# A minibinder against a Bacteroidota VOC domain-containing protein

The starting design is a 63-residue minibinder with three helices, and modelling cannot say with confidence how it sits on its target, a VOC domain-containing protein from Bacteroidota.

Target sequence: MSKTQTVFAPLLKIENGITDISFYKRAFNASEHFCFTNDDGSIHVAELDIDGAIFHLHEQMPGSGSCPHKLNDTTVTIGLFTENVHAVFDRAVAAGATIMNPVTDYEYGYRQGDLKDPFGHIWTIQKVI

Starting design: SLKEKFKKEARKLLKKVKDYPSIKKMAKFFIEKDLSPSSIAFLLSSIESQAEKNGLNIRIKIN

Structure prediction before any mutation:
């Protein structure tokens, strides 16, 4: 039995020296498949899972892409589709995310709210309505 | 199998990185766990990047 579906697993860059990525568990109920640290205890790499959707964290490295803090911006927004937009949005704010746009029902048929996580990555919490 | 080729290279790596606990830990995890192909590729790349951070010139090639 094999899956024939294409999937994505984004790699989110974070600052060097980060020791606590528990935001993702608290905000999105993410589970950790693995997390490895440098000798000083800072995070080198992690694989996380939100309801079967895999994404990765990696500390920034020269020549390999920069984290949002270094860029003072991002080039990607992560869309998180969930039935419970308000609840997830509020839980992420309580976990330490910053509100960029409050949850709104838009005329194009989406309920959406935008958050910046503590590492500077932008998430749209959304559903089709 | 491709997984066994990767594990063989990881075991060779353990001998080279005896003084680098963080790299050893990742290599041991890779050898001991039955990882998906995507997790294998990601973790191998991460081992190489941590080696580079420590000034090691390590490339893991699987053919």
């Amino acid at each position: 039995m094999s899956k024939t579906q294409t999937v994505f697993a984004p790699l989110l860059k974070i600052e060097n020296g980060i020791t606590d990525i528990s935001f993702y568990k608290r905000a999105f109920n993410a589970s950790e498949h693995f997390c490895f640290t440098n000798d000083d205890g800072s995070i080198h790499v992690a694989e996380l899972d939100i309801d079967g959707a895999i994404f990765h964290l990696h500390e920034q490295m020269p020549g390999s892409g920069s984290c949002p803090h270094k860029l003072n911006d991002t080039t990607v927004t992560i869309g998180l589709f969930t039935e419970n937009v308000h609840a997830v949005f509020d839980r992420a704010v309580a976990a330490g995310a910053t509100i960029m746009n409050p949850v709104t029902d838009y005329e194009y048929g989406y309920r959406q709210g935008d958050l910046k996580d503590p590492f500077g990555h932008i998430w749209t919490i959304q559903k089709v309505i | 199998s491709l997984k066994e080729k990767f594990k063989k290279e990881a075991r060779k790596l353990l001998k080279k990185v005896k003084d680098y606990p963080s790299i050893k830990k990742m290599a041991k995890f890779f050898i001991e766990k039955d990882l998906s192909p995507s997790s294998i590729a990601f973790l191998l790349s991460s081992i190489e990047s941590q080696a580079e951070k420590n000034g090691l010139n390590i490339r893991i090639k699987i053919n």

Every structure and every shift in binding here is computed, not measured. Each trial alters the working design, meaning the best binder so far. Residues belong to the binder unless marked as the target's.

## Helices 2 and 3

Trial 1. S49I replaces a small polar residue in helix 3 with a branched hydrophobic one. Without a reliable pose, the old residue has no assignable contacts. Would dropping this change mean missing a better binder?

Result: No, drop it; predicted binding declines. The pose remains uncertain, so contacts cannot explain why.

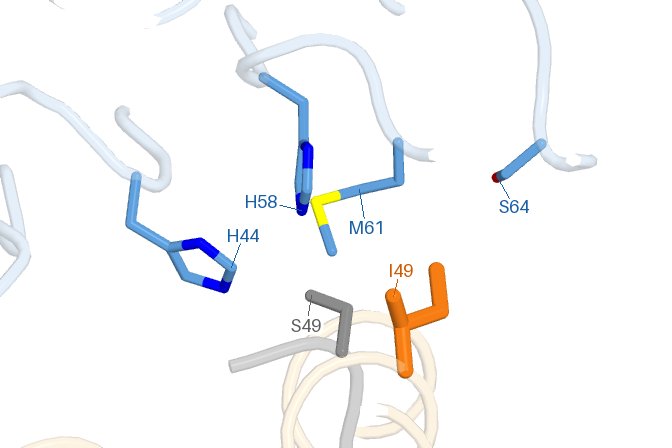
S49I near target H44, H58 and M61, with the old side chain gray, the new one orange and target residues blue. Each close-up shows one of several predicted models, with close polar atoms joined by dashes; the description keeps to bonds found in a majority of the models.

Trial 2. S22H+K25S+S46Y+K53V puts rings in place of two serines and removes two lysines across helices 2 and 3. What happens to binding?

Result: Predicted binding decreases. No clear placement emerges, and no single change can be blamed.

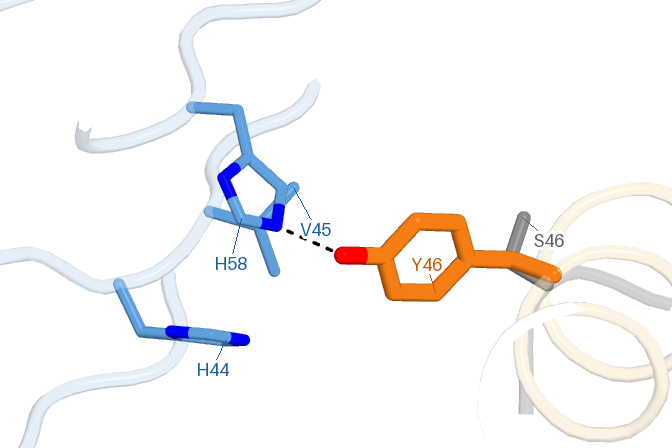
S46Y near target H44, V45 and H58, with the old binder laid onto the new pose.

Trial 3. P21V+S49R swaps a helix 2 proline for valine and adds a positive charge to helix 3. Keep, cut, or indifferent?

Result: Cut; modelled binding worsens, with no dependable interface to suggest a cause.

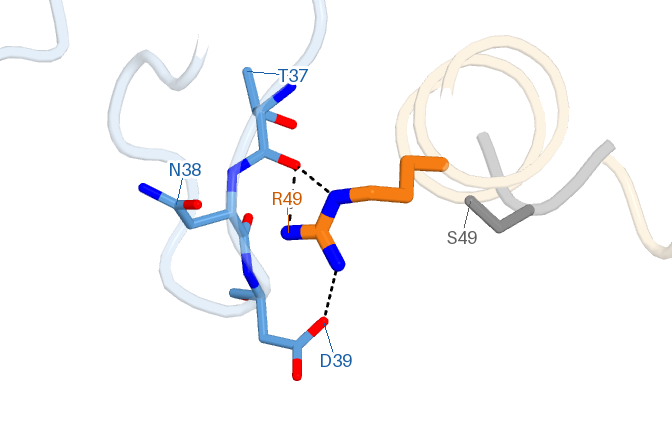
S49R near target T37, N38 and D39, with the old binder laid onto the new pose.

Trial 4. M26L keeps a helix 2 position hydrophobic but makes it branched. Would that raise or lower binding?

Result: Lower it, the prediction says. The binder's position is still unresolved.

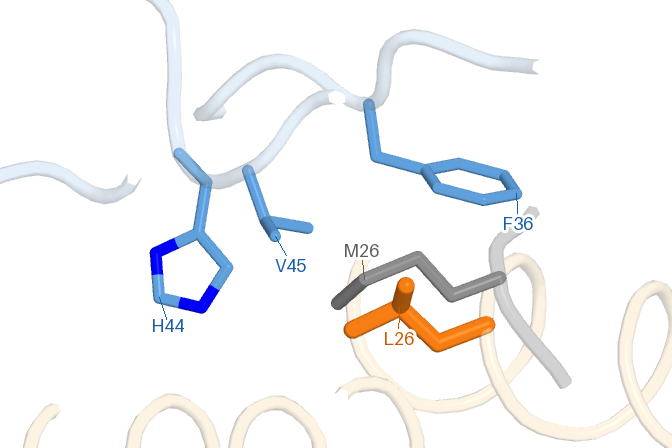
M26L near target F36, H44 and V45.

Trial 5. P21D+K53E places an acidic residue in each of helices 2 and 3. Would skipping it cost us a better binder?

Result: No; computed binding declines. Without a trustworthy pose, we cannot tie that to any particular charge pairing.

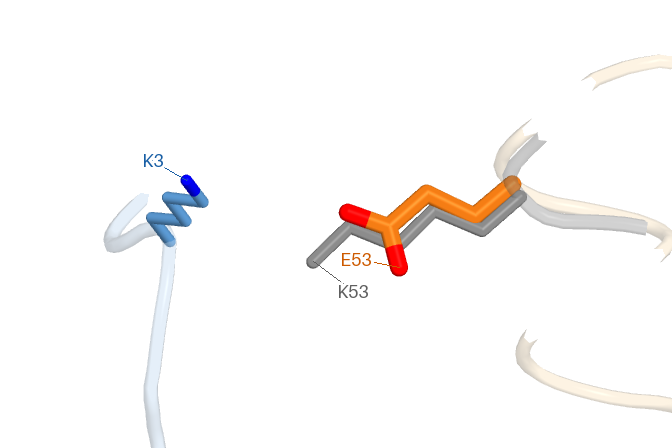
K53E near target K3, with the old binder laid onto the new pose.

Trial 6. Q50H exchanges an amide in helix 3 for an imidazole ring. How does binding respond?

Result: It is predicted to decrease, and the docking stays too uncertain to interpret.

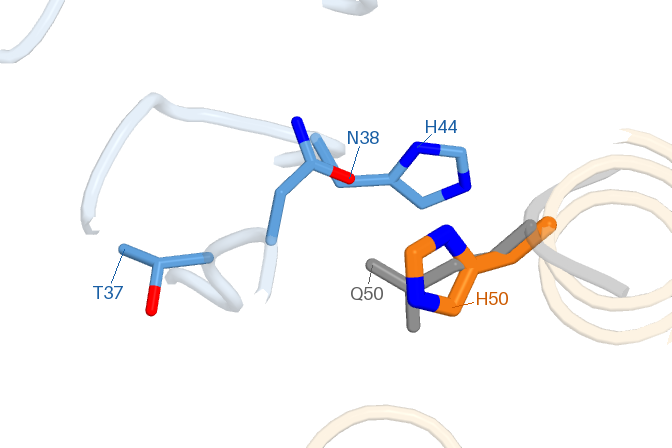
Q50H near target T37, N38 and H44.

Trial 7. K25R+F29V+F42Y+Q50V swaps one basic residue for another and removes a ring in helix 2, while adding a hydroxyl and a valine to helix 3. What is your call?

Result: Cut; predicted binding worsens. The four effects cannot be separated, and the pose is unsettled.

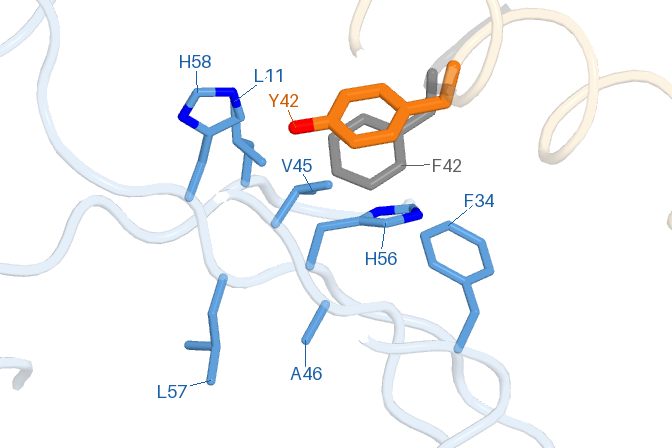
F42Y among target L11, F34, V45, A46 and H56.

Trial 8. F42Y+L43K+S49N+K53Q alters only helix 3, including a charge in place of a leucine. Should we expect binding to rise or fall?

Result: Fall, according to the model, again with no credible pose. The working design is still the starting sequence.

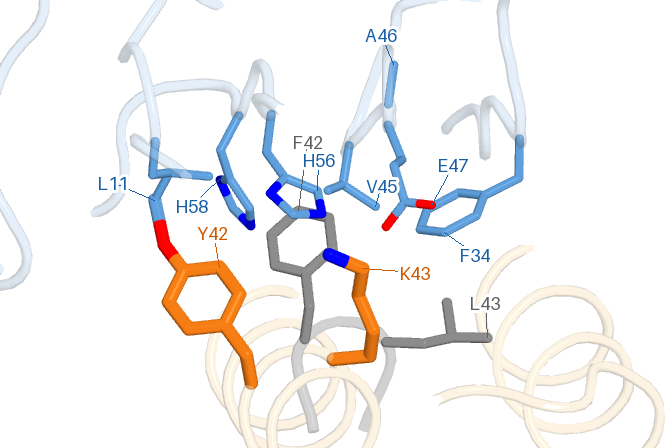
F42Y+L43K near target L11, F34, E47 and H56.

## Helix 3 and its neighbours

Trial 9. Q50L+K61E makes a helix 3 position hydrophobic and reverses a loop charge. Neither old residue has assignable contacts. Would leaving it out mean missing a better binder?

Result: Yes, keep it; it is predicted to bind better and becomes the working design. A defined pose appears, with L50 against target H44 and E61 making no lasting contact. Leucine covering the histidine ring is a plausible reason, though the two changes are not tested apart. Histidine here loses, as does valine alongside other changes, so shape may matter as well as hydrophobicity.

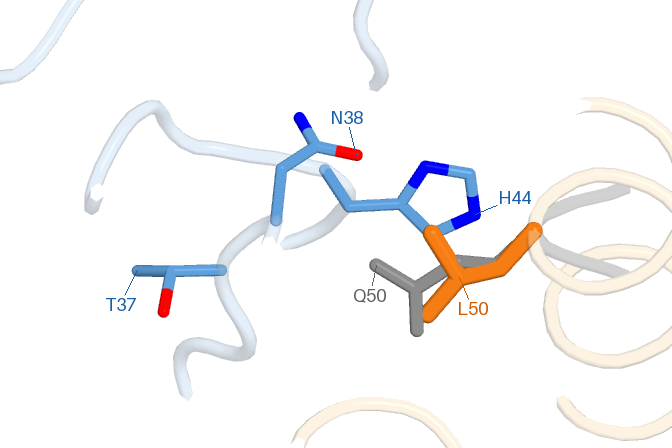
Q50L near target T37, N38 and H44.

Trial 10. P21N+L43I replaces a proline that grazes target D39 and a leucine resting on target F34 and F36. What happens to binding?

Result: Predicted binding decreases, and the pose becomes uncertain. Isoleucine branches closer to the backbone and may fit the two rings less well, but losing the proline could also be responsible.

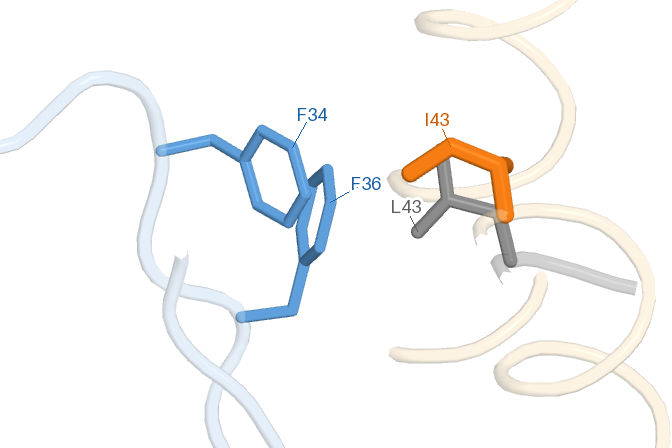
L43I beside target F34 and F36.

Trial 11. S46G removes a side chain that hydrogen-bonds to target H44 and H58. The serine also contacts target V45 and has a backbone hydrogen bond with target H44. Keep, cut, or indifferent?

Result: Keep; predicted binding improves greatly, and S46G joins the working design. G46 retains only the backbone bond, and S49 loses contact with target M61. However, F42 now reaches target A46, and L50 gains a backbone hydrogen bond with target H44. Glycine usually costs a helix some stability, but here it probably lets helix 3 settle closer to the target's strands.

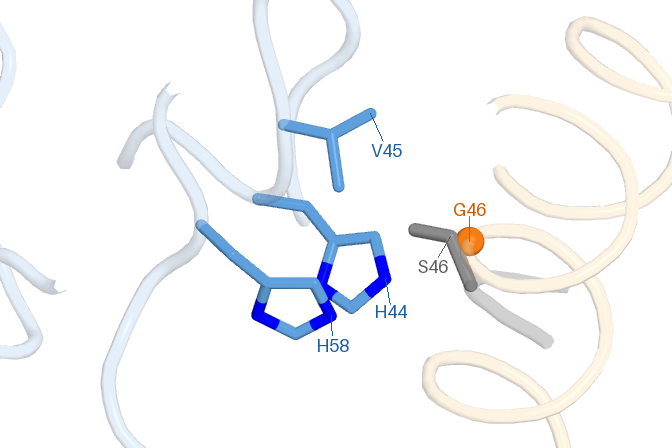
S46G near target H44, V45 and H58.

Trial 12. K33N removes the charge from a loop residue with no persistent target contact. Would it raise or lower binding?

Result: Neither; modelled binding is about the same. N33 also finds no steady partner, which likely explains the indifference. The working design keeps K33.

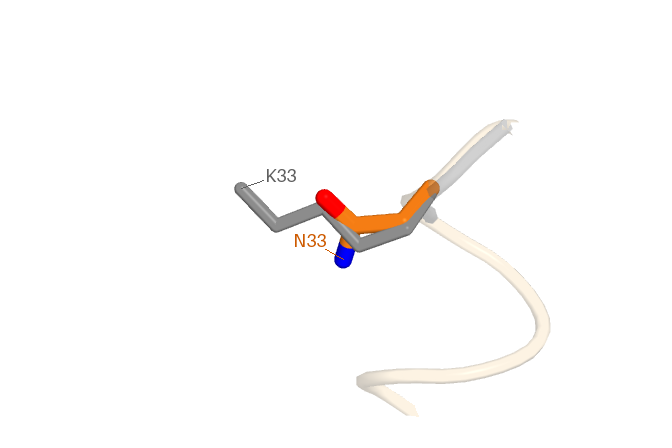
K33N, with no target residue close enough to draw.

## The face against the target's strands

Trial 13. Consider S22R+K25Q+M26L+L50I. S22 hydrogen-bonds to target T37 and D39 and touches target N38. K25 and M26 lie against target F36, while M26 and L50 meet target H44. Would discarding this set lose us a better binder?

Result: No, drop it; predicted binding declines sharply, and no reliable pose remains. Arginine may be too large for the serine's place by the target loop, though any of the four could contribute. M26L also loses alone in the starting design.

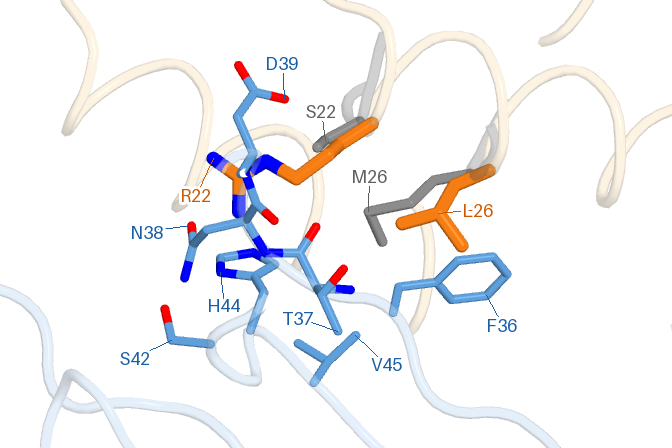
S22R+M26L near target F36, T37, D39 and H44, with the variant laid onto the earlier design's pose.

Trial 14. F42Q+L50N turns two hydrophobic residues into amides. F42 nestles among target L11, F34, V45, A46, E47 and H56, and L50 leans on target H44. What does binding do?

Result: It decreases steeply in the prediction. Q42 keeps only target L11 and H56. N50 holds its contacts with target H44 and adds a hydrogen bond to target N38, but S22 and K53 stop packing against that asparagine. The new bond probably cannot repay the lost hydrophobic burial.

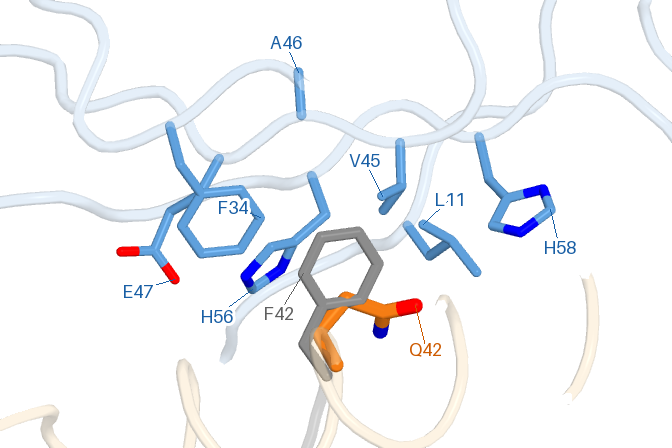
F42Q among target L11, F34, V45, A46, E47 and H56.

Trial 15. P21Q+F29M+S39H+F42Q alters the light contact with target D39, the ring lying on target F34 and F36, the serine hydrogen-bonded to target E47, and the widely packed F42. What is the call?

Result: Cut; computed binding worsens greatly, and the placement becomes doubtful. Removing two aromatic rings around target F34 is a likely cause, although none of the changes is isolated.

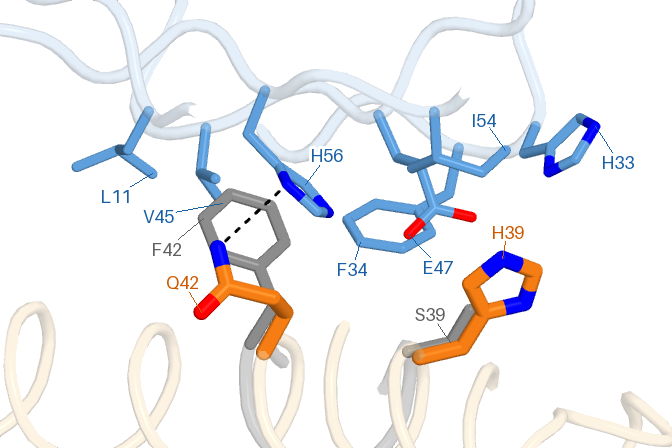
F42Q+S39H near target L11, F34, E47 and H56.

Trial 16. G46N+K53Q adds a side chain where glycine makes its backbone bond with target H44, and neutralizes a lysine. That lysine forms a salt bridge with target E59, hydrogen-bonds to target N38 and touches target M61. Does binding go up or down?

Result: Far down, the model predicts, and the pose is no longer clear. Asparagine may crowd the close approach of helix 3, and glutamine cannot form the salt bridge. Either could account for the loss.

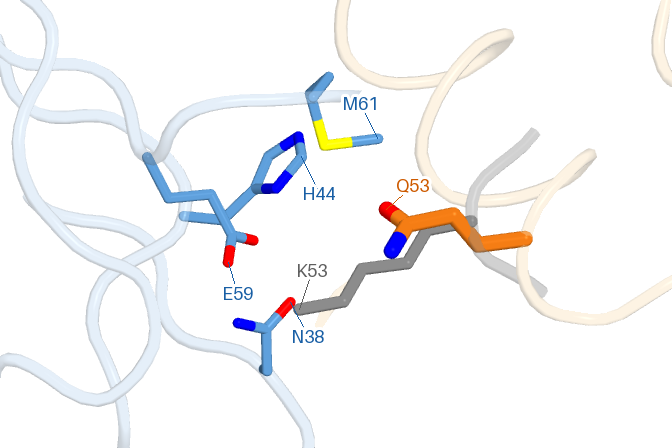
K53Q near target N38, H44, E59 and M61.

## The rim and helix 1

Trial 17. In K8A+S38A+N54H+I62A, the old S38 just brushes target H56, and the other three residues have no steady target partner. Would dropping the set mean missing a better binder?

Result: Yes, keep it; predicted binding improves, and all four changes enter the working design. A38 lightly contacts target I54 and H56, and H54 grazes target D39. S22 loses its contact with target N38 and its bonds to the backbone of target T37 and D39. Alanine may favor the helix and suit the nearby isoleucine, but such faint contacts do not clearly explain the gain.

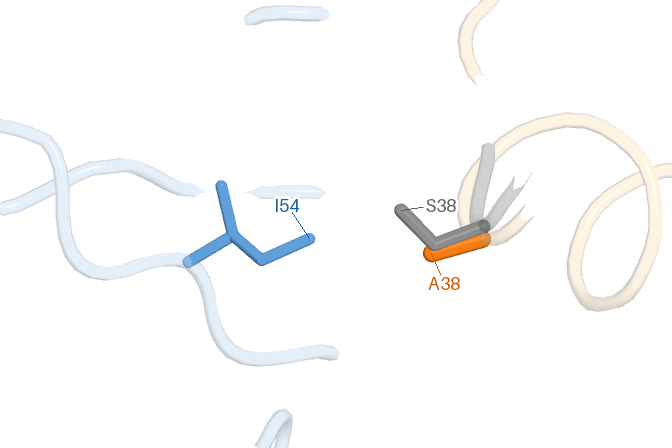
S38A beside target I54.

Trial 18. K5E reverses a charge in helix 1, where the lysine makes no sustained target contact. What happens to binding?

Result: Predicted binding stays about level, so K5 remains. E5 has no steady partner either, and a new contact between E52 and target M61 brings no evident benefit.

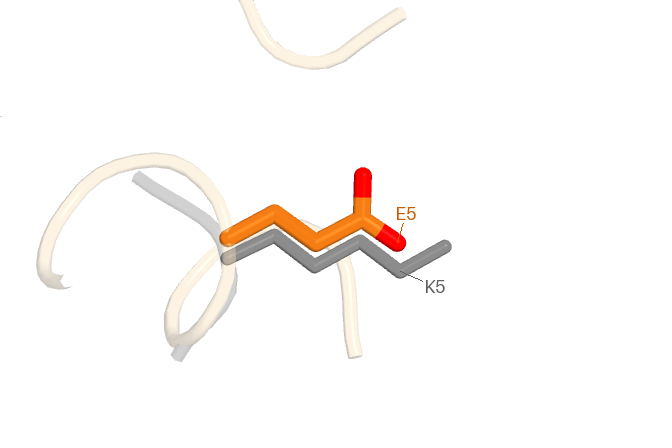
K5E, with no target residue close enough to draw.

## The whole interface

The best design comes from trial 17 and carries K8A+S38A+S46G+Q50L+N54H+K61E+I62A. It has a confidently modelled interface and is predicted to bind far better than the start.

Final design: SLKEKFKAEARKLLKKVKDYPSIKKMAKFFIEKDLSPASIAFLLSGIESLAEKHGLNIRIEAN

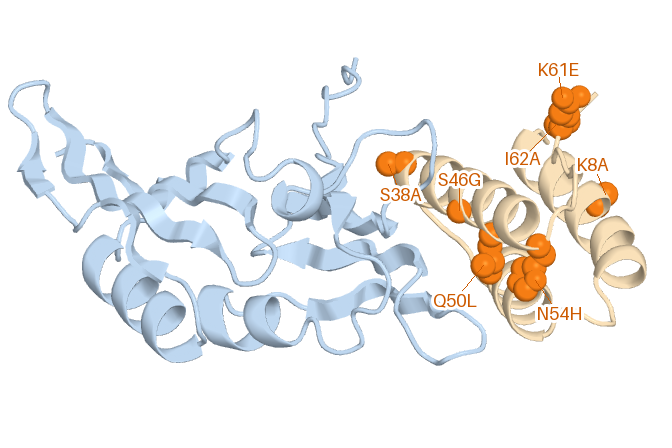
The final complex, with the target pale blue, the binder pale orange and side chains that differ from the start as orange spheres.

What does this target want from a binder? The predictions favor hydrophobic cover for its strands. An aromatic F42 sits among target L11, F34, V45, A46 and H56. F29 and L43 cover target F34 and F36, and the long side chains of K25 and M26 also meet target F36. Beside target H44, the favored pairing is glycine at 46 and leucine at 50, with S46G the only gain traced to a single change.

Around this core, the predictions favor small polar residues and one positive charge. S22 hydrogen-bonds to target D39, S39 to target E47, and S49 to target H44 and H58, while K53 engages target N38 and E59.

They argue against bulk at 22, 39 and 46, amides at 42 and 50, isoleucine at 43 and 49, and losing the ring at 29 or the charge at 53. Most of these warnings come from combined changes, so they are less certain for any one position.